The target is hydrogenase 2 maturation protease.

Target sequence: MERSMDICIIGVGNILMQDEGIGPKIAEILRKNYTFEPNIEIIDGGTLGLDLLPYIEKYKKIIIIDVVDFGKEPGFIKILRGEEIPPYLKTKLSVHHVGVQDLLEVARLMGYMPEELVLAGIQPESIDLGLDLSPTMVGKLNELIEEILKILNNWGIKCVLQSLQE

Starting binder: SILDEKVLQEILESGDQEALGNKTMVLILLNVQKEQPEPRKEAAEEFRFVVEYFAENYGVSEEIRKKRLKIIDKFEKGEDVTEEDLLVN

Computed backbone of the complex, before any changes:
């Protein structure tokens, strides 16, 4: 059984760019609407980029939630674990921004990689300026959350939706 | 050492120059100067070794070698690297 403070969920993305906000949105939903036993750390990683390295170093097991260009249809979900996360995996990047793959490569090179690392990725529909998730991302929220809950359960975390009735 | 020794060894043996190319070097230096500025000399020594190793063993151009060493030298002297340094090839 892993201790509760050995696990961190990081929602990455820019909430000002439509579907790029899905990571922070799910982190918010998990933090506000669920209880976890043992407890876990859930953070809004936003666009912190390299400032996420202390979190990568601190925790034994990490789930990163982000949009990923898989070259698939919008809404395509894929869970990538450890070595399955290719160094060249394209998240929403420009040459002037630090993406998830940059963060993970730096972590690997500095010896900061956790025991378990999971990238919970989803193919975006729209990443233009805007505060709202596309209809595709809204329609996939529950499915992506369920994938994350499965991972947590496999790690020994009991996940309970607050406000559940009988 | 600021770099993981096993990972570094694997990269040097494979010749994967992009894994320790300019972008990753500058990202690591940005982290070192921000979090723990006293290891500045250690970081500079390690990256100088990496740059020279690739130049000797894998054919990095002299222009690229000199540009990277310039960034490392200024960093060692106490000048912070910047995000513009990410654009150097």
């Amino acid at each position: 059984m892993e201790r509760s403070m050995d696990i961190c969920i990081i929602g990455v993305g820019n909430i000002l760019m439509q579907d790029e906000g899905i990571g922070p949105k799910i982190a918010e939903i998990l933090r506000k609407n669920y209880t976890f036993e043992p407890n876990i750390e859930i953070i809004d990683g936003g666009t912190l980029g390299l400032d996420l390295l202390p979190y990568i170093e601190k925790y034994k097991k990490i789930i990163i939630i982000d949009v990923v260009d898989f070259g698939k249809e919008p809404g395509f979900i894929k869970i990538l674990r450890g070595e399955e996360i290719p160094p060249y995996l394209k998240t929403k990047l420009s040459v002037h921004h630090v993406g998830v793959q940059d963060l993970l490569e730096v972590a690997r090179l500095m010896g900061y990689m956790p025991e378990e690392l999971v990238l919970a990725g989803i193919q975006p529909e729209s990443i233009d300026l805007g505060l709202d998730l596309s209809p595709t991302m809204v329609g996939k929220l529950n499915e992506l959350i369920e994938e994350i809950l499965k991972i947590l359960n496999n790690w020994g975390i009991k996940c309970v939706l607050q406000s559940l009735q009988e | 050492s600021i770099l993981d020794e096993k990972v570094l060894q694997e990269i040097l043996e494979s010749g994967d120059q992009e894994a320790l190319g300019n972008k990753t070097m500058v990202l690591i230096l940005l982290n070192v100067q921000k979090e723990q500025p006293e290891p500045r000399k250690e970081a500079a020594e390690e990256f100088r070794f990496v740059v020279e190793y690739f130049a000797e063993n894998y054919g990095v151009s002299e222009e690229i070698r000199k540009k990277r060493l310039k960034i490392i030298d200024k960093f060692e002297k106490g000048e912070d690297v910047t995000e513009e340094d990410l654009l150097v090839n």

All structures and binding outcomes here are computed predictions, and none has been measured.

What does L87K, in the binder's fifth helix, do? Predicted affinity falls, and the starting binder remains the working design. The leucine rests against target H96, whereas the lysine variant cannot be placed reliably on the target. A charged side chain may be a poor substitute at a nonpolar contact, but that is only an inference.

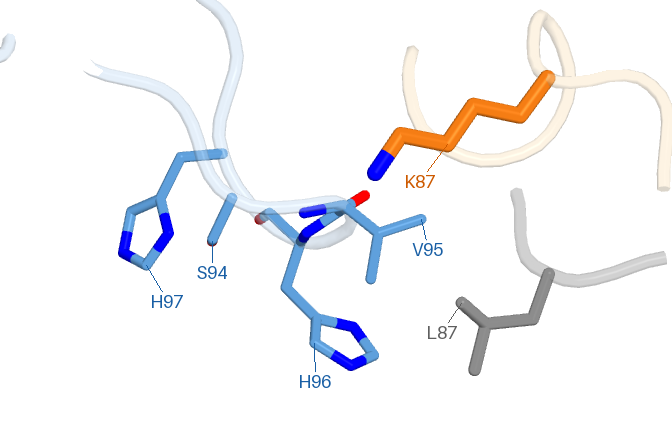
L87K is laid onto the earlier design's pose, with the old side chain gray, the new one orange, and target S94, V95, H96 and H97 blue. Here and below, any dashes link polar atoms that lie close in one sampled model; the description keeps to bonds found in a majority of the models.

How does E35Y, in the binder's second helix, fare? It is predicted to bind more tightly and is carried forward. The glutamate has no steady partner, but the tyrosine hydrogen-bonds to target D51 and lies against target P54. Nearby, binder N31 gains contact with target M110, and binder Q36 a hydrogen bond to target Y112. A ring bearing a hydrogen-bond donor probably suits this spot better than a negative charge near an aspartate.

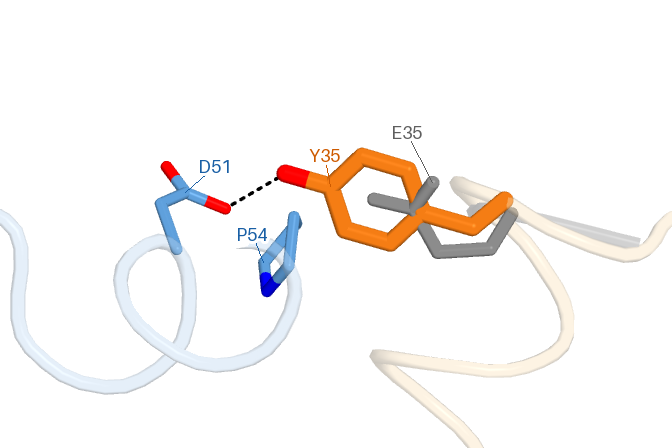
E35Y is shown with target D51 and P54.

Does T24V, in the same helix, make a difference? Predicted affinity is about the same, so threonine stays. Both side chains touch target L109. They are similar in size and branching, which suggests that exchanging a hydroxyl for a methyl matters little here.

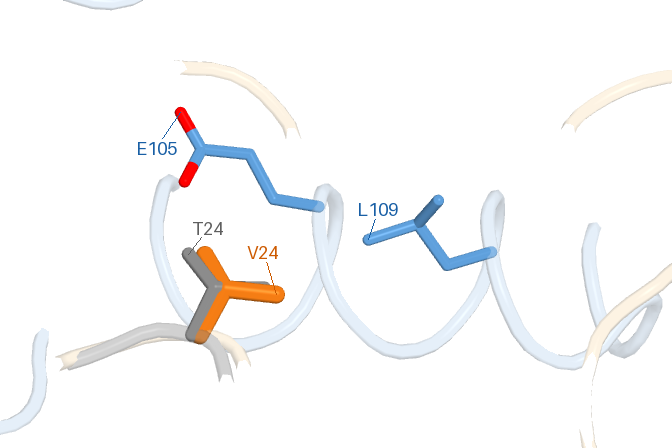
T24V is shown with target E105 and L109.

What about D4S, in the binder's opening loop? The edit is predicted to be harmless but brings no gain, and it is not kept. Serine gives up the aspartate's contact with target G111 while retaining the hydrogen bond to target L109. That bond joins backbone to backbone, which may explain why the side chain can change.

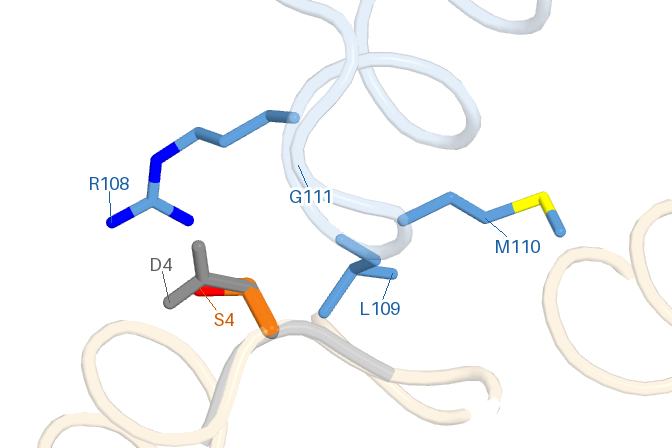
D4S appears beside target R108, L109, M110 and G111.

What follows from N31Y, in the second helix? The modelled interface improves, and the edit joins the working design. Asparagine touches target L53 and M110. Tyrosine keeps both, reaches target P54 and Y112, and hydrogen-bonds to target E57. Its ring seems to cover a largely nonpolar patch while presenting a hydroxyl to the neighboring acid.

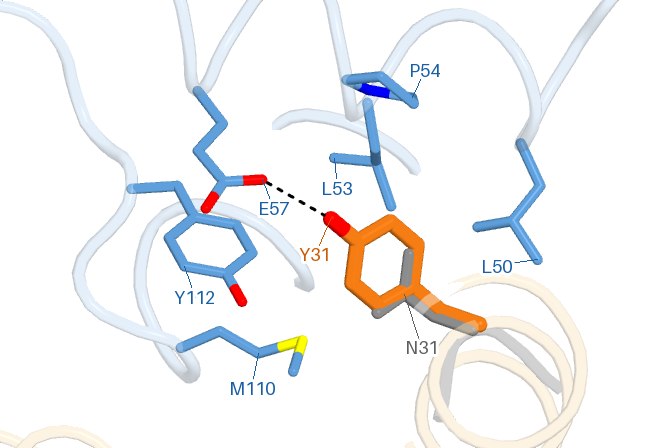
N31Y is shown among target L50, L53, P54, E57, M110 and Y112.

And P39R, in the loop after that helix? Predicted affinity rises, so arginine is carried forward. The contacts do not explain why: neither residue holds steadily to the target, and binder V7 even loses its contact with target R108. Removing proline's constraint on the loop is one possible cause.

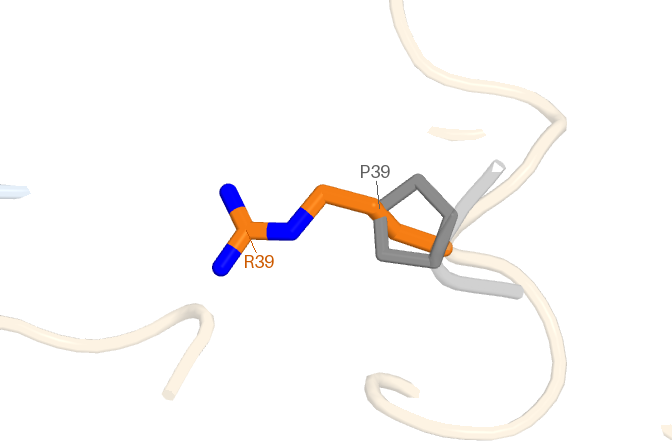
P39R is shown with no target residue near enough to draw.

What happens with Y31R? The variant is predicted to bind more weakly, and tyrosine stays. Arginine still touches target L53 and M110 and forms a salt bridge with target E57, but it loses target P54 and Y112. The hydrogen bond from binder Q36 to target Y112 also goes. Pairing charges apparently does not make up for the tyrosine's broader fit.

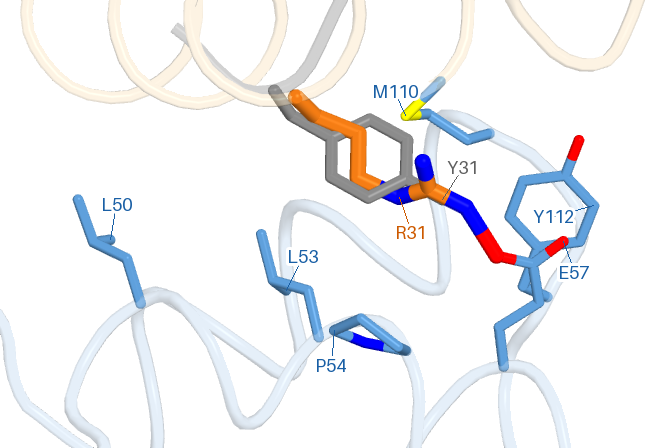
Y31R is shown among target L50, L53, P54, E57, M110 and Y112.

How does the design respond to T24F? This edit is predicted to be helpful and is kept. Where threonine meets only target L109, phenylalanine spreads across target D102, E105, V106 and L109. Binder V7 regains target R108, although binder I28 loses target V106. Since valine changes little at this position, the benefit probably comes from the ring's reach along the target helix, beyond simply being nonpolar.

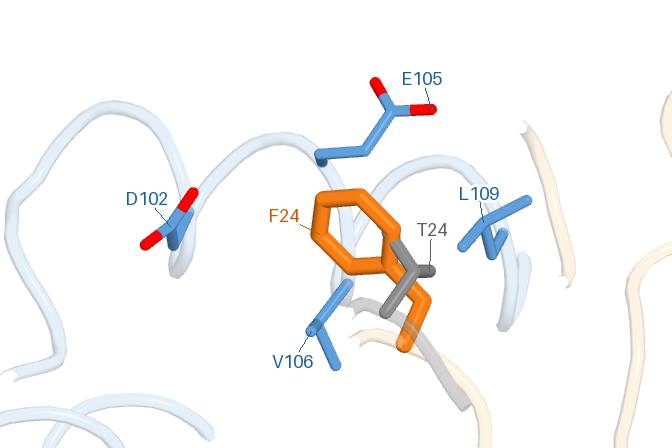
T24F appears with target D102, E105, V106 and L109.

What comes of Y31W? The modelled interface deteriorates, so the working design retains tyrosine. Tryptophan likewise touches target L53, P54, M110 and Y112, and binder I28 recovers target V106, but the hydrogen bond to target E57 is absent. Set beside asparagine and arginine, this suggests that tyrosine's particular combination of ring shape and polar tip fits the site best.

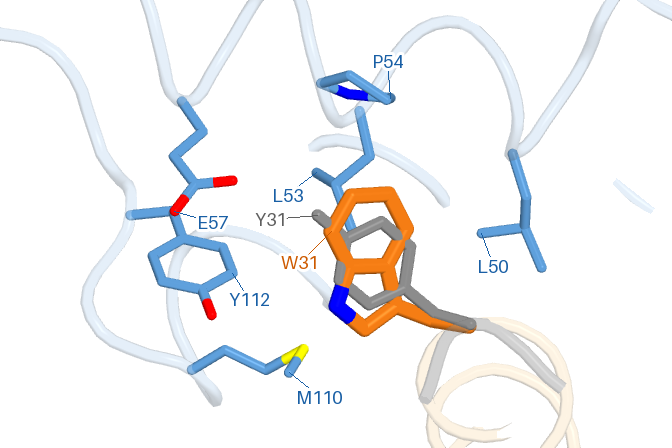
Y31W is shown among target L50, L53, P54, E57, M110 and Y112.

Where does I28K, also in the second helix, lead? Predicted affinity falls sharply, and the edit is dropped. Isoleucine sits against target L109 and M110, while the lysine variant yields no trustworthy arrangement of the complex. A likely reason is the cost of pressing a charge against these hydrophobic side chains.

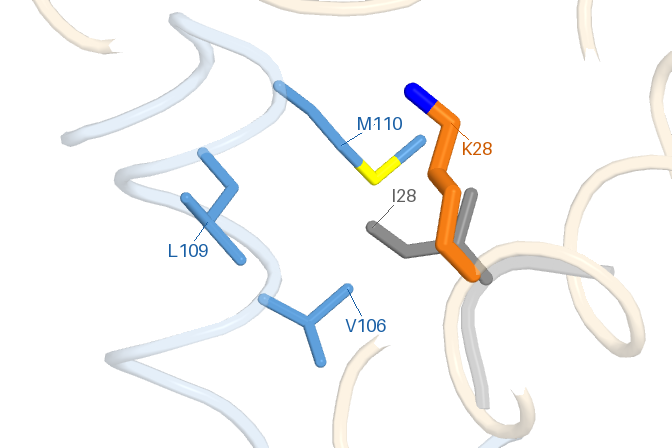
I28K is shown with target V106, L109 and M110.

Does E52D, in the binder's third helix, change anything? Predicted affinity holds roughly level, and glutamate stays. Neither residue makes lasting contact with the target, so shortening the side chain while keeping its charge plausibly leaves the interface alone.

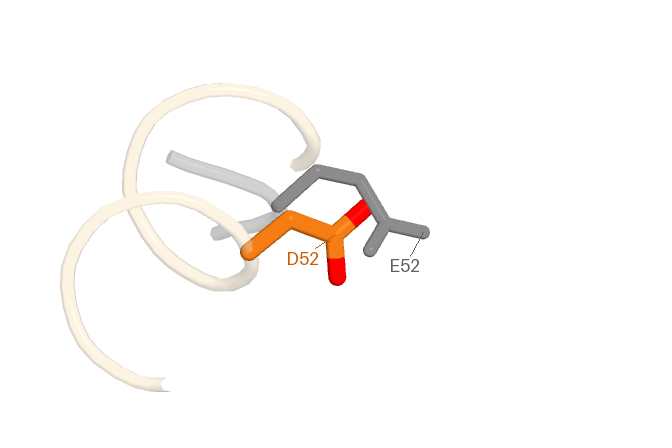
E52D is shown with no target residue close enough to include.

What is the effect of L69F, in the fourth helix? The variant is predicted to bind about as tightly as the working design and is not adopted. Neither leucine nor phenylalanine engages the target steadily. An added ring presumably offers little without a target surface to lie on.

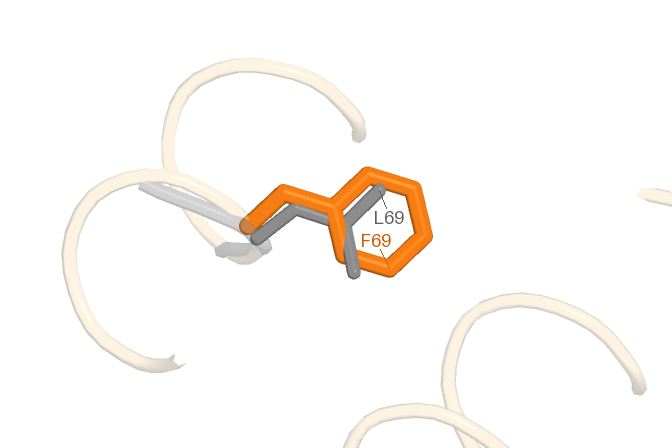
L69F appears with no target residue within drawing range.

How about Q36L, in the loop just past the second helix? It is predicted to be harmless, with no advantage, and glutamine stays. Glutamine's hydrogen bond to target Y112 gives way to glancing contacts with target M110 and Y112, and binder Y31 loses its bond to target E57. Neither bond seems indispensable, so the missing bond alone may not explain the Y31W result.

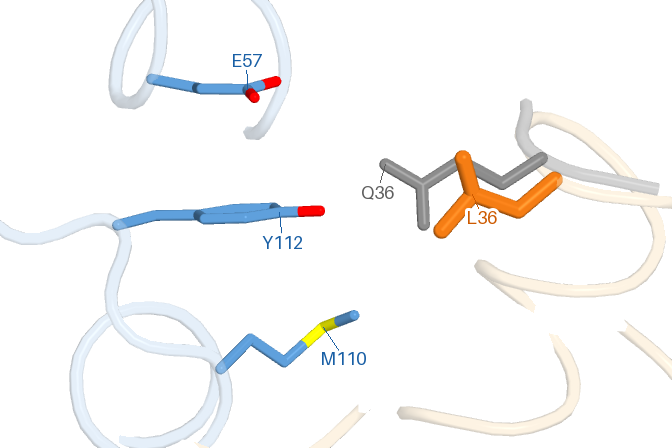
Q36L is shown with target E57, M110 and Y112.

What does K34R do in the second helix? The edit is predicted to be harmful, and lysine is retained. Both residues form a salt bridge with target D51, but with arginine, binder L27 loses contact with target L50. The bulkier charged group may shift how the helix sits, though the contacts do not settle the cause.

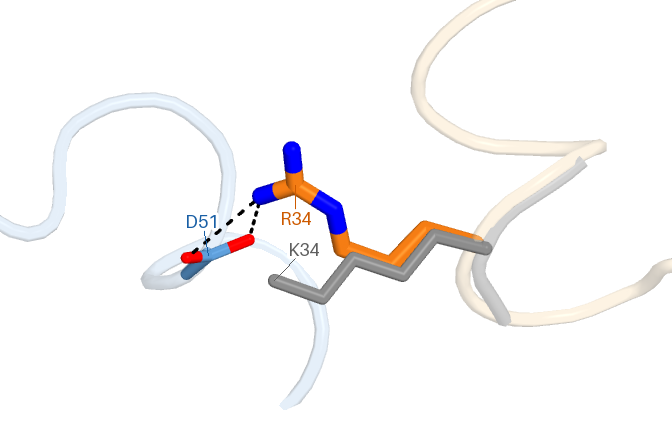
K34R is shown beside target D51.

How does R39W, in the loop after the second helix, turn out? Predicted affinity is essentially unchanged, and arginine stays. Arginine now just grazes target Y112, and tryptophan only brushes target M110 and Y112. Binder L27 loses target L50 and binder Q36 its bond to target Y112, without evident cost, which cautions against blaming K34R's outcome on the former loss alone. That two such different residues fare alike fits the idea that removing proline is what counts here.

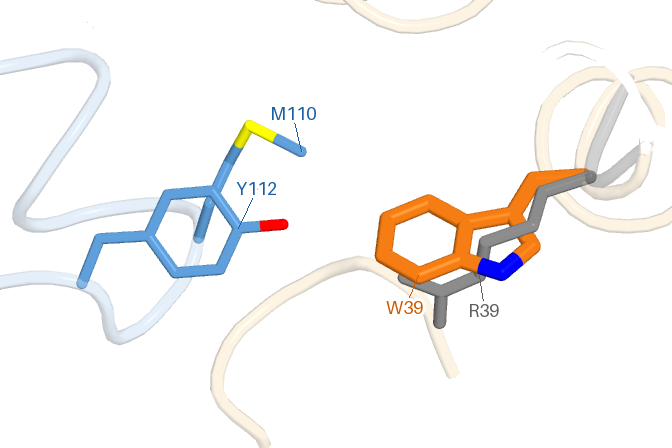
R39W appears with target M110 and Y112.

What happens with L3E, in the opening loop? The variant is predicted to bind far more weakly, so leucine stays. Leucine lies against target L109, whereas glutamate finds no stable partner. Its neighbors let go too: binder D4 loses its backbone bond to target L109 and its contact with target G111, and binder V7 loses target R108. The leucine appears to be a hydrophobic anchor for this whole stretch.

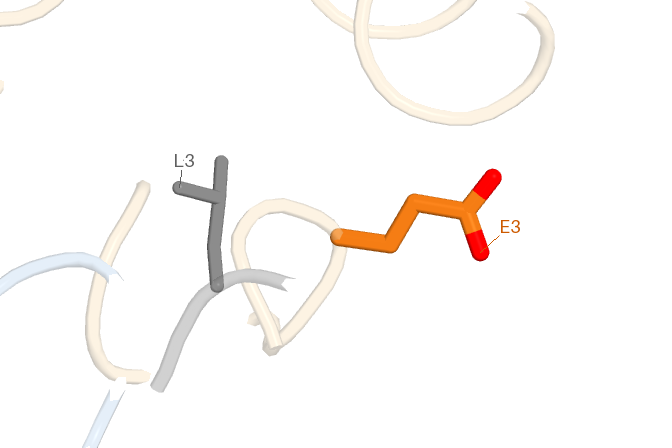
L3E is shown with the old binder laid onto the new pose and no target residue near enough to draw.

The best design overall carries T24F, N31Y, E35Y and P39R, and is predicted to bind far more tightly than the start, with a confidently modelled interface.

Final binder: SILDEKVLQEILESGDQEALGNKFMVLILLYVQKYQPERRKEAAEEFRFVVEYFAENYGVSEEIRKKRLKIIDKFEKGEDVTEEDLLVN

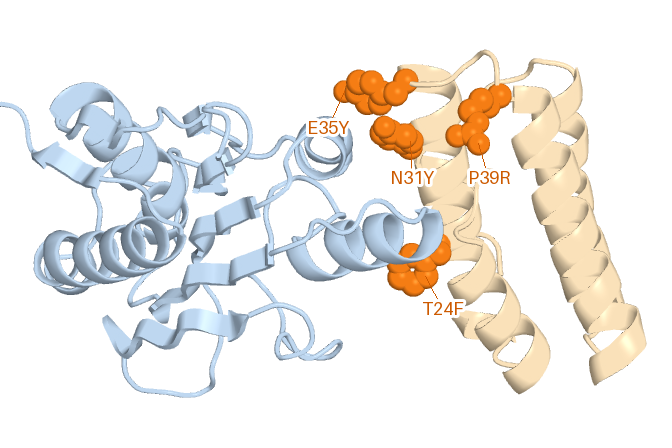
The final complex shows the target in pale blue and the binder in pale orange, with side chains that differ from the start as orange spheres.

The predictions favor a binder that covers the target's hydrophobic surface around V106, L109 and M110. Binder L3, V7, L20, F24 and I28 converge on target L109, while binder L27 spans target L50 and V106. Positions 3 and 28 favor nonpolar side chains, position 24 favors a ring over a small branched residue, and position 4 seems to contribute mainly through its backbone. Tyrosine is favored at binder positions 31 and 35, where the rings meet target P54 and the residues hydrogen-bond to target E57 and D51, respectively. Binder K23 and K34 supply positive partners for target D102 and D51.

The predictions argue most strongly against glutamate at binder position 3 and lysine at 28. They also disfavor lysine at 87, arginine or tryptophan at 31, arginine at 34, glutamate at 35 and, for reasons the contacts leave open, proline at 39.